# Designing a helical minibinder against bacteriophage Gp15

The surface this binder covers on the bacteriophage Gp15 protein from Blautia is a long helical strip. One end is charged and polar, rich in aspartate and arginine. The other is greasy, lined with leucine and phenylalanine.

Target sequence: MWAIYPDALDCGIRPELFWDSTLNEIMDMMESYVRCRARDRKQQISDNFILSKALALNLSTLFNEKAELCNPWDFYPQTFKEDKENYEHQKLEAELADYRDKRRRWADEFNRRRQQGM

Starting binder, 93 residues: SRVNRLQDEVFAYKVRAWAYQLVLNFLQDPAAELQRKSDAAGGGDPDVNRKLRLAQGLIRIFQMLIASLRAKAARVERELRRAEREAARRRHH

Predicted structure:
Amino acid sequence: MWAIYPDALDCGIRPELFWDSTLNEIMDMMESYVRCRARDRKQQISDNFILSKALALNLSTLFNEKAELCNPWDFYPQTFKEDKENYEHQKLEAELADYRDKRRRWADEFNRRRQQGM
Amino acid sequence: SRVNRLQDEVFAYKVRAWAYQLVLNFLQDPAAELQRKSDAAGGGDPDVNRKLRLAQGLIRIFQMLIASLRAKAARVERELRRAEREAARRRHH
């Protein structure tokens, strides 16, 4: 018990909790702390890697006309599933609106030409 | 603990510097290609010159960011070494 007390404190186990806990409970808490810290560091590495990749891809659009901006759902598809669906819906609506606009302009030009060539 | 907090801080600066280094590395090939195009045109292609200036500017910005992050990591690492020595003395008392 005494030999692990400093290590338990380093894992955030308060002194009163340490003395009120069994050895097995202390070991379980320390193992949980180690697992959580390792998971958090791995997540932080992953997040910074994704940031660097997104930055590189988006910066490439400044030099490459064929490159497109990336979106959060390109990296986290399940987390951003609804956001992607909303984006695709809005894009379709904009394309339909643009088509209706082009058709109207074409019709106006057609009518203008008939008036001139009468 | 203070030691754990400082360890986490050093790690964060180093991981971010590593991430920005990846961006800097990615920019090297486009900048080199733009330099070749500019040289081939004798400096007479304004679109290539503009893109080259932009790529060079971005490289300088990321170099500065990386240097700043590494300096911050070094400063916190010195503080961490002091905190580790102090914690070791407390364990012997």

Every structure and binding effect described here is a computational prediction, with nothing measured.

The binder's first helix runs along the strip. At the polar end, its N4, Q7 and D8 engage the target's D10, Y33, R37 and R41. Its F11, V15, W18, A19, L22, V23 and F26 then follow the target from R41 to S60, while the second helix helps cover the target's L59, L62 and F63.

Each trial mutates the reference, meaning the best design so far, and is compared with it. All mutations are in the binder.

## Trial 1: F11Q and V15D

The binder with F11Q and V15D is predicted to be a far weaker hit than the starting design. In the reference, F11 lies against the target's R41, Q44 and I45, and V15 against I45 and N48. The variant cannot be placed reliably. Polar replacements plausibly leave the target's I45 without greasy cover, though their effects cannot be separated.

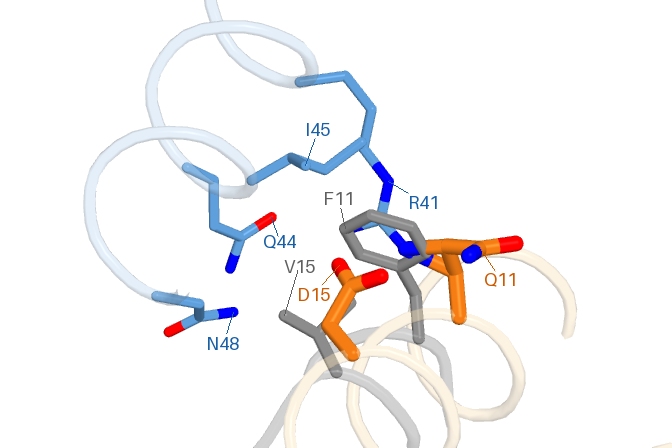
F11Q and V15D near the target's R41, Q44, I45 and N48, with old side chains gray, new ones orange and target residues blue. Dashes in these pictures mark polar contacts in a single prediction; the text follows the consensus of the predictions, so the two can differ.

## Trial 2: I61V

The I61V variant's predicted binding outperforms the reference. This second-helix position loses a carbon, but neither side chain touches the target consistently, so the contacts do not explain the gain. I61V is carried forward.

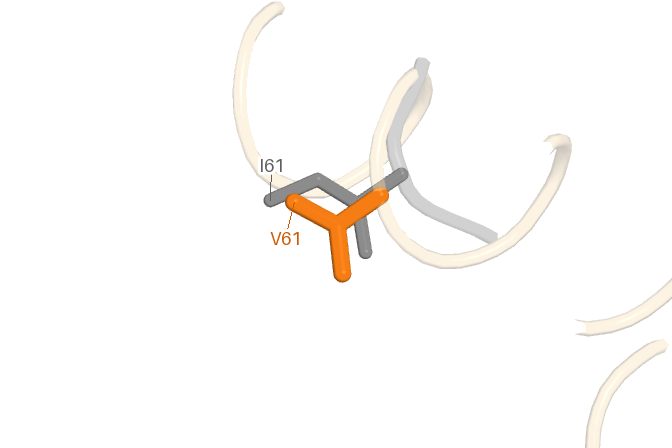
I61V, with no target residue close enough to draw.

## Trial 3: F11H

Per the model, F11H probably impairs recognition of the target severely. No dependable binding arrangement emerges. Histidine keeps a flat ring, but a smaller, more polar one that may cover the target's R41, Q44 and I45 less well.

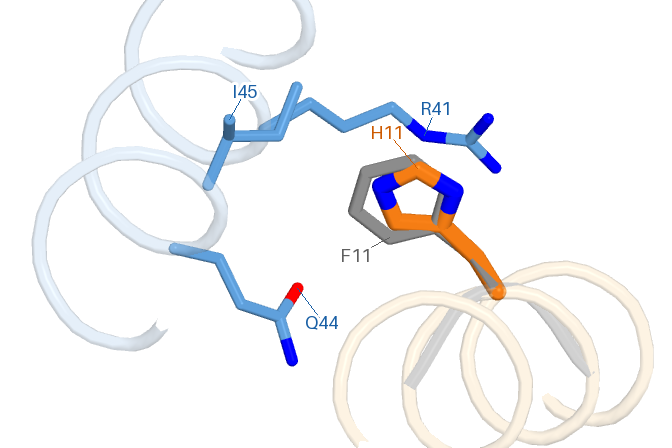
F11H laid onto the earlier design's pose, beside the target's R41, Q44 and I45.

## Trial 4: F11I and A19G

The expected effect of F11I and A19G on affinity is strongly detrimental. The model finds no convincing complex. Isoleucine is greasy but lacks phenylalanine's broad face, while glycine removes the methyl resting on the target's N48 and tends to loosen helices. Either could contribute.

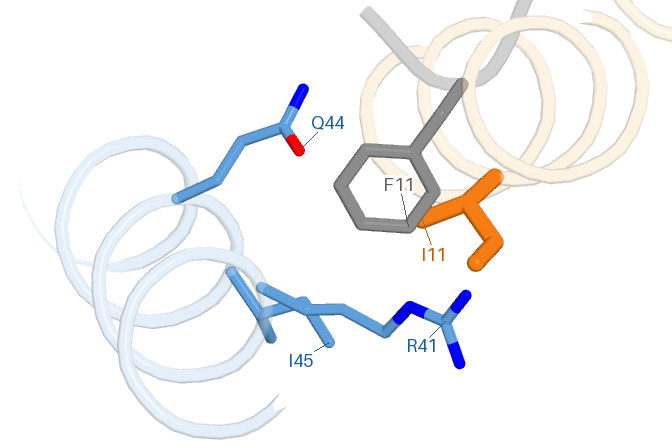
F11I beside the target's R41, Q44 and I45.

## Trial 5: Q7E

With Q7E, the binder is predicted to be a stronger hit than the reference. Glutamine's hydrogen bond to the target's R37 becomes a salt bridge, so a similarly sized side chain now complements the arginine's charge, a likely source of the gain. The binder's N4 also picks up a hydrogen bond to R37, and its S1 settles against the target's D10. Q7E joins the reference.

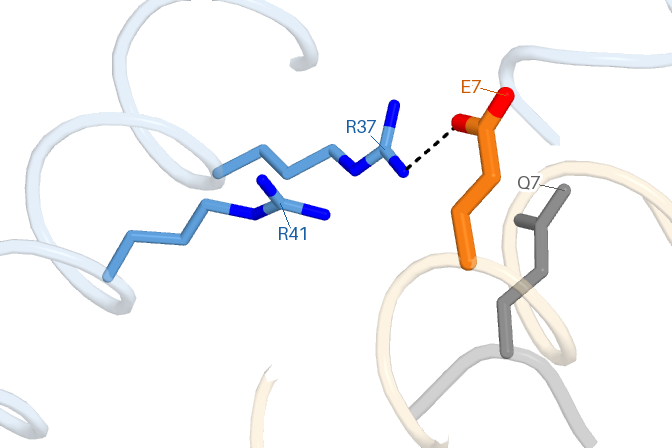
Q7E beside the target's R37 and R41.

## Trial 6: F11H with E7 in place

This F11H variant's computed binding underperforms the reference. Histidine now has a defined position against the target's R41 and I45, but misses Q44, which phenylalanine reaches. The new salt bridge may help hold the complex together without making up for the smaller ring.

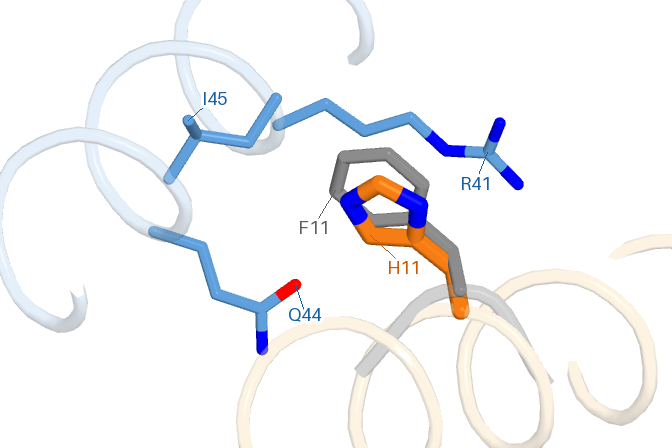
F11H beside the target's R41, Q44 and I45.

## Trial 7: F11H and P30Q

In the model, F11H with P30Q probably impairs recognition greatly. H11 retains only the target's R41. Q30, on the first helix, grazes the target's F63, where proline made no lasting contact. The binder's L27, K51 and L54 also meet F63, while its L58 and F62 lose the target's L59 and L55, respectively. F11H is already unfavorable alone, so this says little about P30Q by itself.

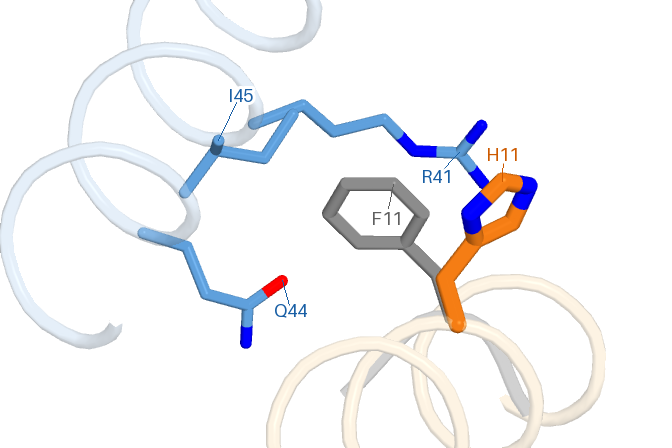
F11H, here paired with P30Q, near the target's R41, Q44 and I45.

## Trial 8: F11L and L54V

F11L with L54V is expected to be very detrimental to affinity. The binder's placement becomes uncertain. Leucine removes the ring lying on the target's R41, Q44 and I45, and valine shortens the side chain reaching its L62. Packing may suffer at both sites.

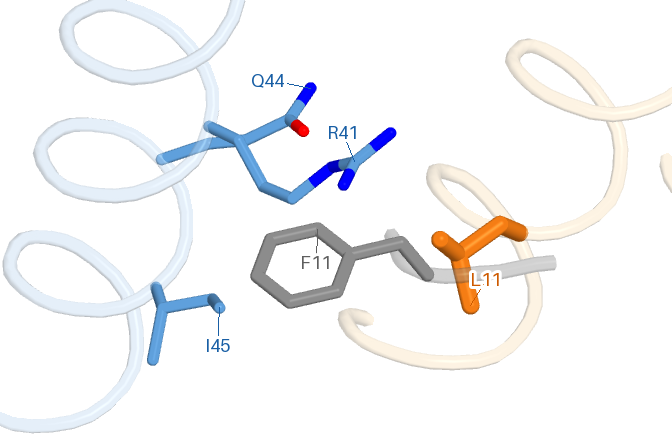
F11L beside the target's R41, Q44 and I45.

## Trial 9: L54I

The L54I binder is a comparable hit to the reference in the prediction. Isoleucine rests on the target's L62 as leucine does, and the binder's K51 gains contact with the target's F63. Greasy bulk of the same size seems to serve equally well. The reference keeps leucine.

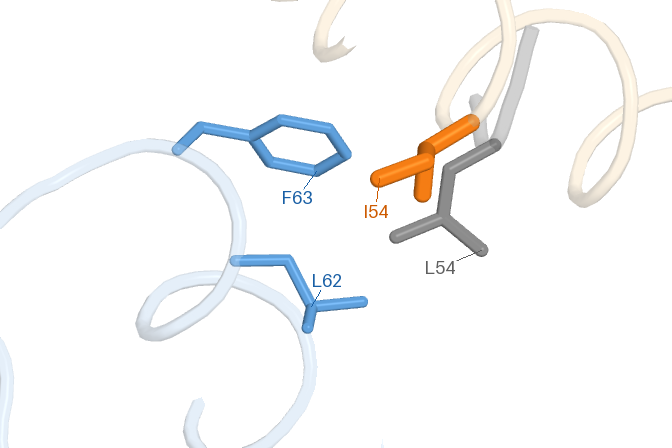
L54I beside the target's L62 and F63.

## Trial 10: P30Q and M64R

The P30Q and M64R variant is modelled to outperform the reference in binding. Q30 only brushes the target's F63, and position 64, on the second helix, has no stable target contact before or after.

The larger changes lie nearby. The binder's L27 now sits against the target's L59 and F63, and its K51 hydrogen-bonds to the backbone of F63. Meanwhile, the binder's L58 loosens from L59 and its F62 leaves the target's L55. Replacing the rigid proline may let this end resettle, but neither mutation can take the credit alone. Both are carried forward.

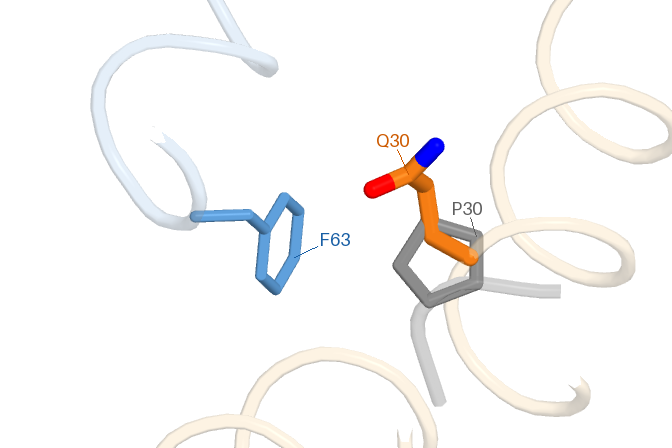
P30Q beside the target's F63.

## Trial 11: L58M

According to the model, L58M probably leaves recognition intact. Leucine only skims the target's L59, L62 and F63, and methionine only skims L59. So marginal a contact apparently tolerates another greasy side chain. The mutation is not kept.

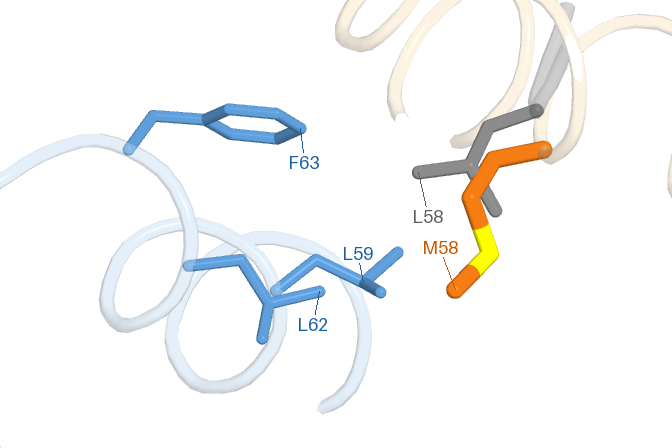
L58M near the target's L59, L62 and F63.

## Trial 12: V23M

The predicted effect of V23M on affinity is detrimental. Valine fits against the target's S52 and L55, whereas the longer methionine leaves S52 and stretches across L55, A56 and L59. The binder's Y20 loses L55, and its L27 and F62 lose L59. The extra reach seems to come at the neighbors' expense.

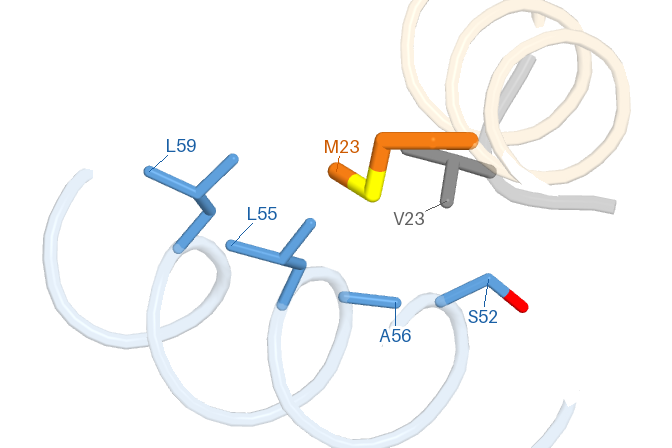
V23M among the target's S52, L55, A56 and L59.

## Trial 13: A19V and L27F

Carrying A19V and L27F, the binder is predicted to be a much weaker hit. V19 adds the target's S52 to alanine's contact with N48, and F27 keeps leucine's partners, L59 and F63. The binder's L58 gains F63, but its W18 loses the target's I45. Added bulk at either site may shift the helix out of its close fit.

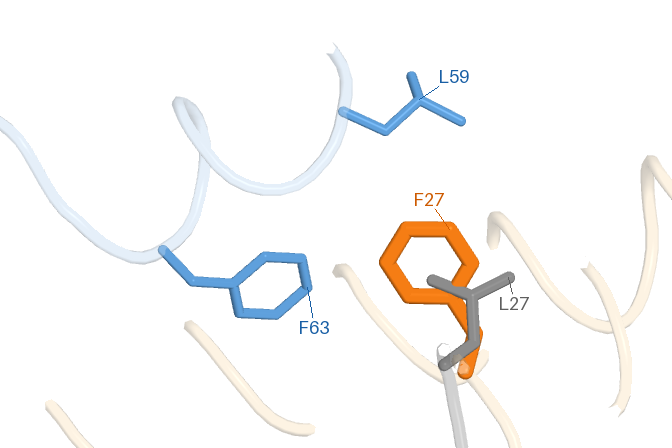
L27F beside the target's L59 and F63.

## Trial 14: F11Q and R16F

Computed binding for the F11Q and R16F variant falls far below the reference. Q11 holds the target's R41 but not Q44 or I45. R16 hydrogen-bonds to the target's N48 and lies along L51, whereas F16 merely rests on N48, with no side-chain donor to offer.

Farther away, the binder's N4, Y20 and L27 lose contacts with the target's R37, L55 and L59, respectively, though its F62 regains L55. Either mutation could be driving the decline.

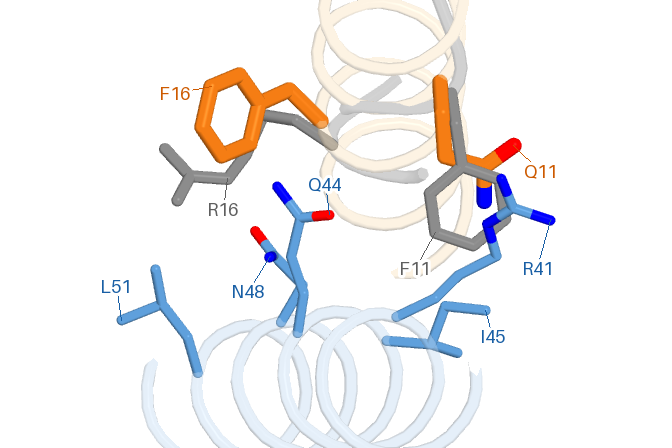
F11Q and R16F near the target's R41, Q44, I45, N48 and L51.

## Trial 15: W18Y and L27K

The model suggests that W18Y with L27K badly impairs recognition. It yields no trustworthy complex. Tyrosine offers less surface than tryptophan to the target's I45 and F49, and lysine brings a charge to its greasy L59 and F63. Both are plausible liabilities.

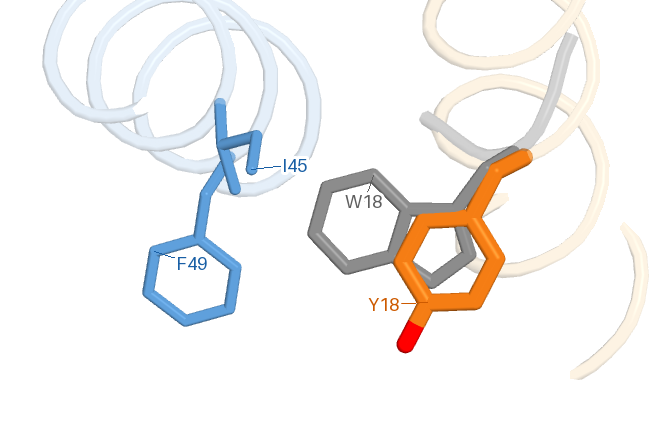
W18Y laid onto the earlier design's pose, beside the target's I45 and F49.

## Trial 16: V10A and L54I

No effect on affinity is expected from V10A with L54I. Position 10, on the first helix, makes no persistent target contact either way. I54 trades the target's L62 for F63, which the binder's Q30 also meets more fully. One greasy partner appears to substitute for another, and the reference stands.

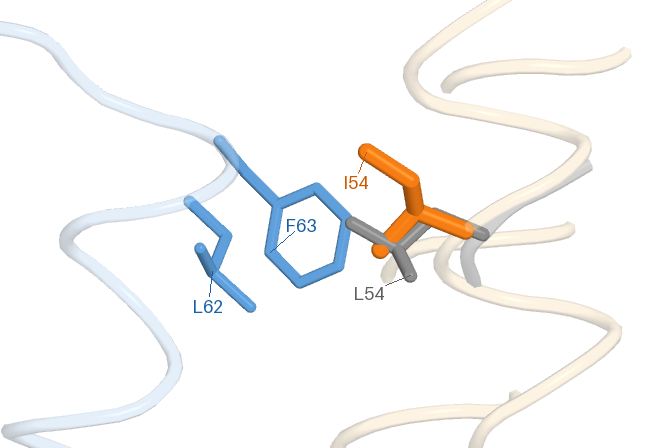
L54I beside the target's L62 and F63.

## Trial 17: S1A and F62W

The binder with S1A and F62W is predicted to be a comparable hit. S1 rests on the target's D10 with a backbone hydrogen bond, while A1 only grazes L9 and D10. W62 contacts the target's L55 instead of L59, and the binder's L27 loses the target's F63. These shifts may be minor or may offset each other. Neither mutation is kept.

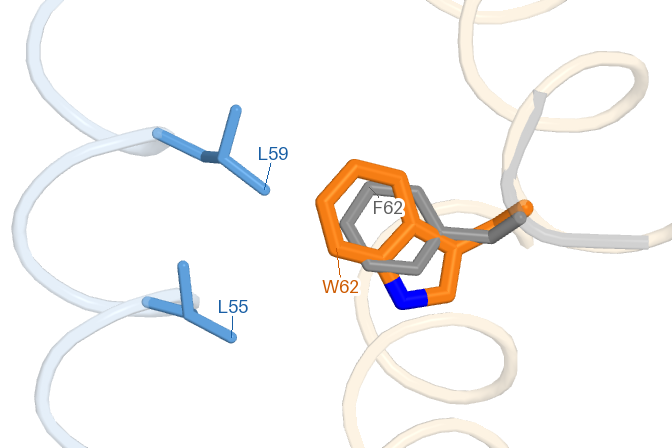
F62W near the target's L55 and L59.

## The final design

The best design comes from trial 10 and carries Q7E, P30Q, I61V and M64R. It is predicted to bind far better than the starting design, with a confidently modelled interface.

Final binder: SRVNRLEDEVFAYKVRAWAYQLVLNFLQDQAAELQRKSDAAGGGDPDVNRKLRLAQGLIRVFQRLIASLRAKAARVERELRRAEREAARRRHH

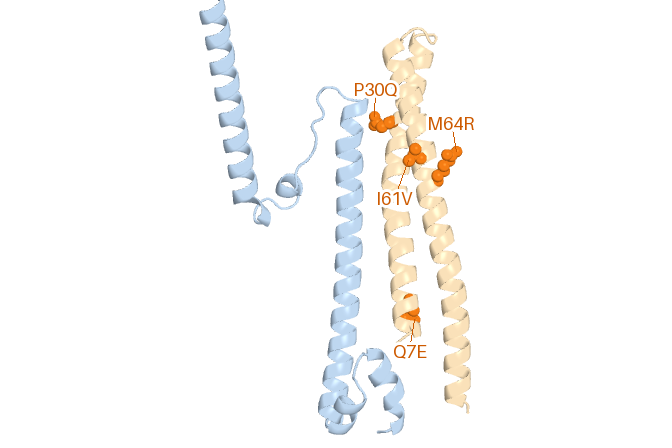
The final complex, with the target pale blue, the binder pale orange and side chains that differ from the start as orange spheres.

## What this target wants

At the polar end, the predictions favor complementary charge. The binder's E7 and D8 pair with the target's R37, D8 also with R41, and the binder's R91 with the target's D7 and D10. The binder's N4 adds hydrogen bonds to the same cluster.

In the middle, they favor phenylalanine at binder position 11, over the target's R41, Q44 and I45. Every variant replacing it fares worse, although only histidine is tested alone. The binder's compact V23 is preferred to methionine. Its greasy V15 and W18, small A19 and hydrogen-bonding R16 also look worth keeping, on the weaker evidence of paired mutations.

At the greasy end, the predictions favor nonpolar cover of the target's L59, L62 and F63 from binder positions 27, 54 and 62, with some freedom at 54, 58 and 62. V61 and the Q30 and R64 pair are favored despite little or no direct contact. The changes to avoid are those that shrink the first helix's greasy face, add charge to it, or crowd its small side chains with bulkier ones.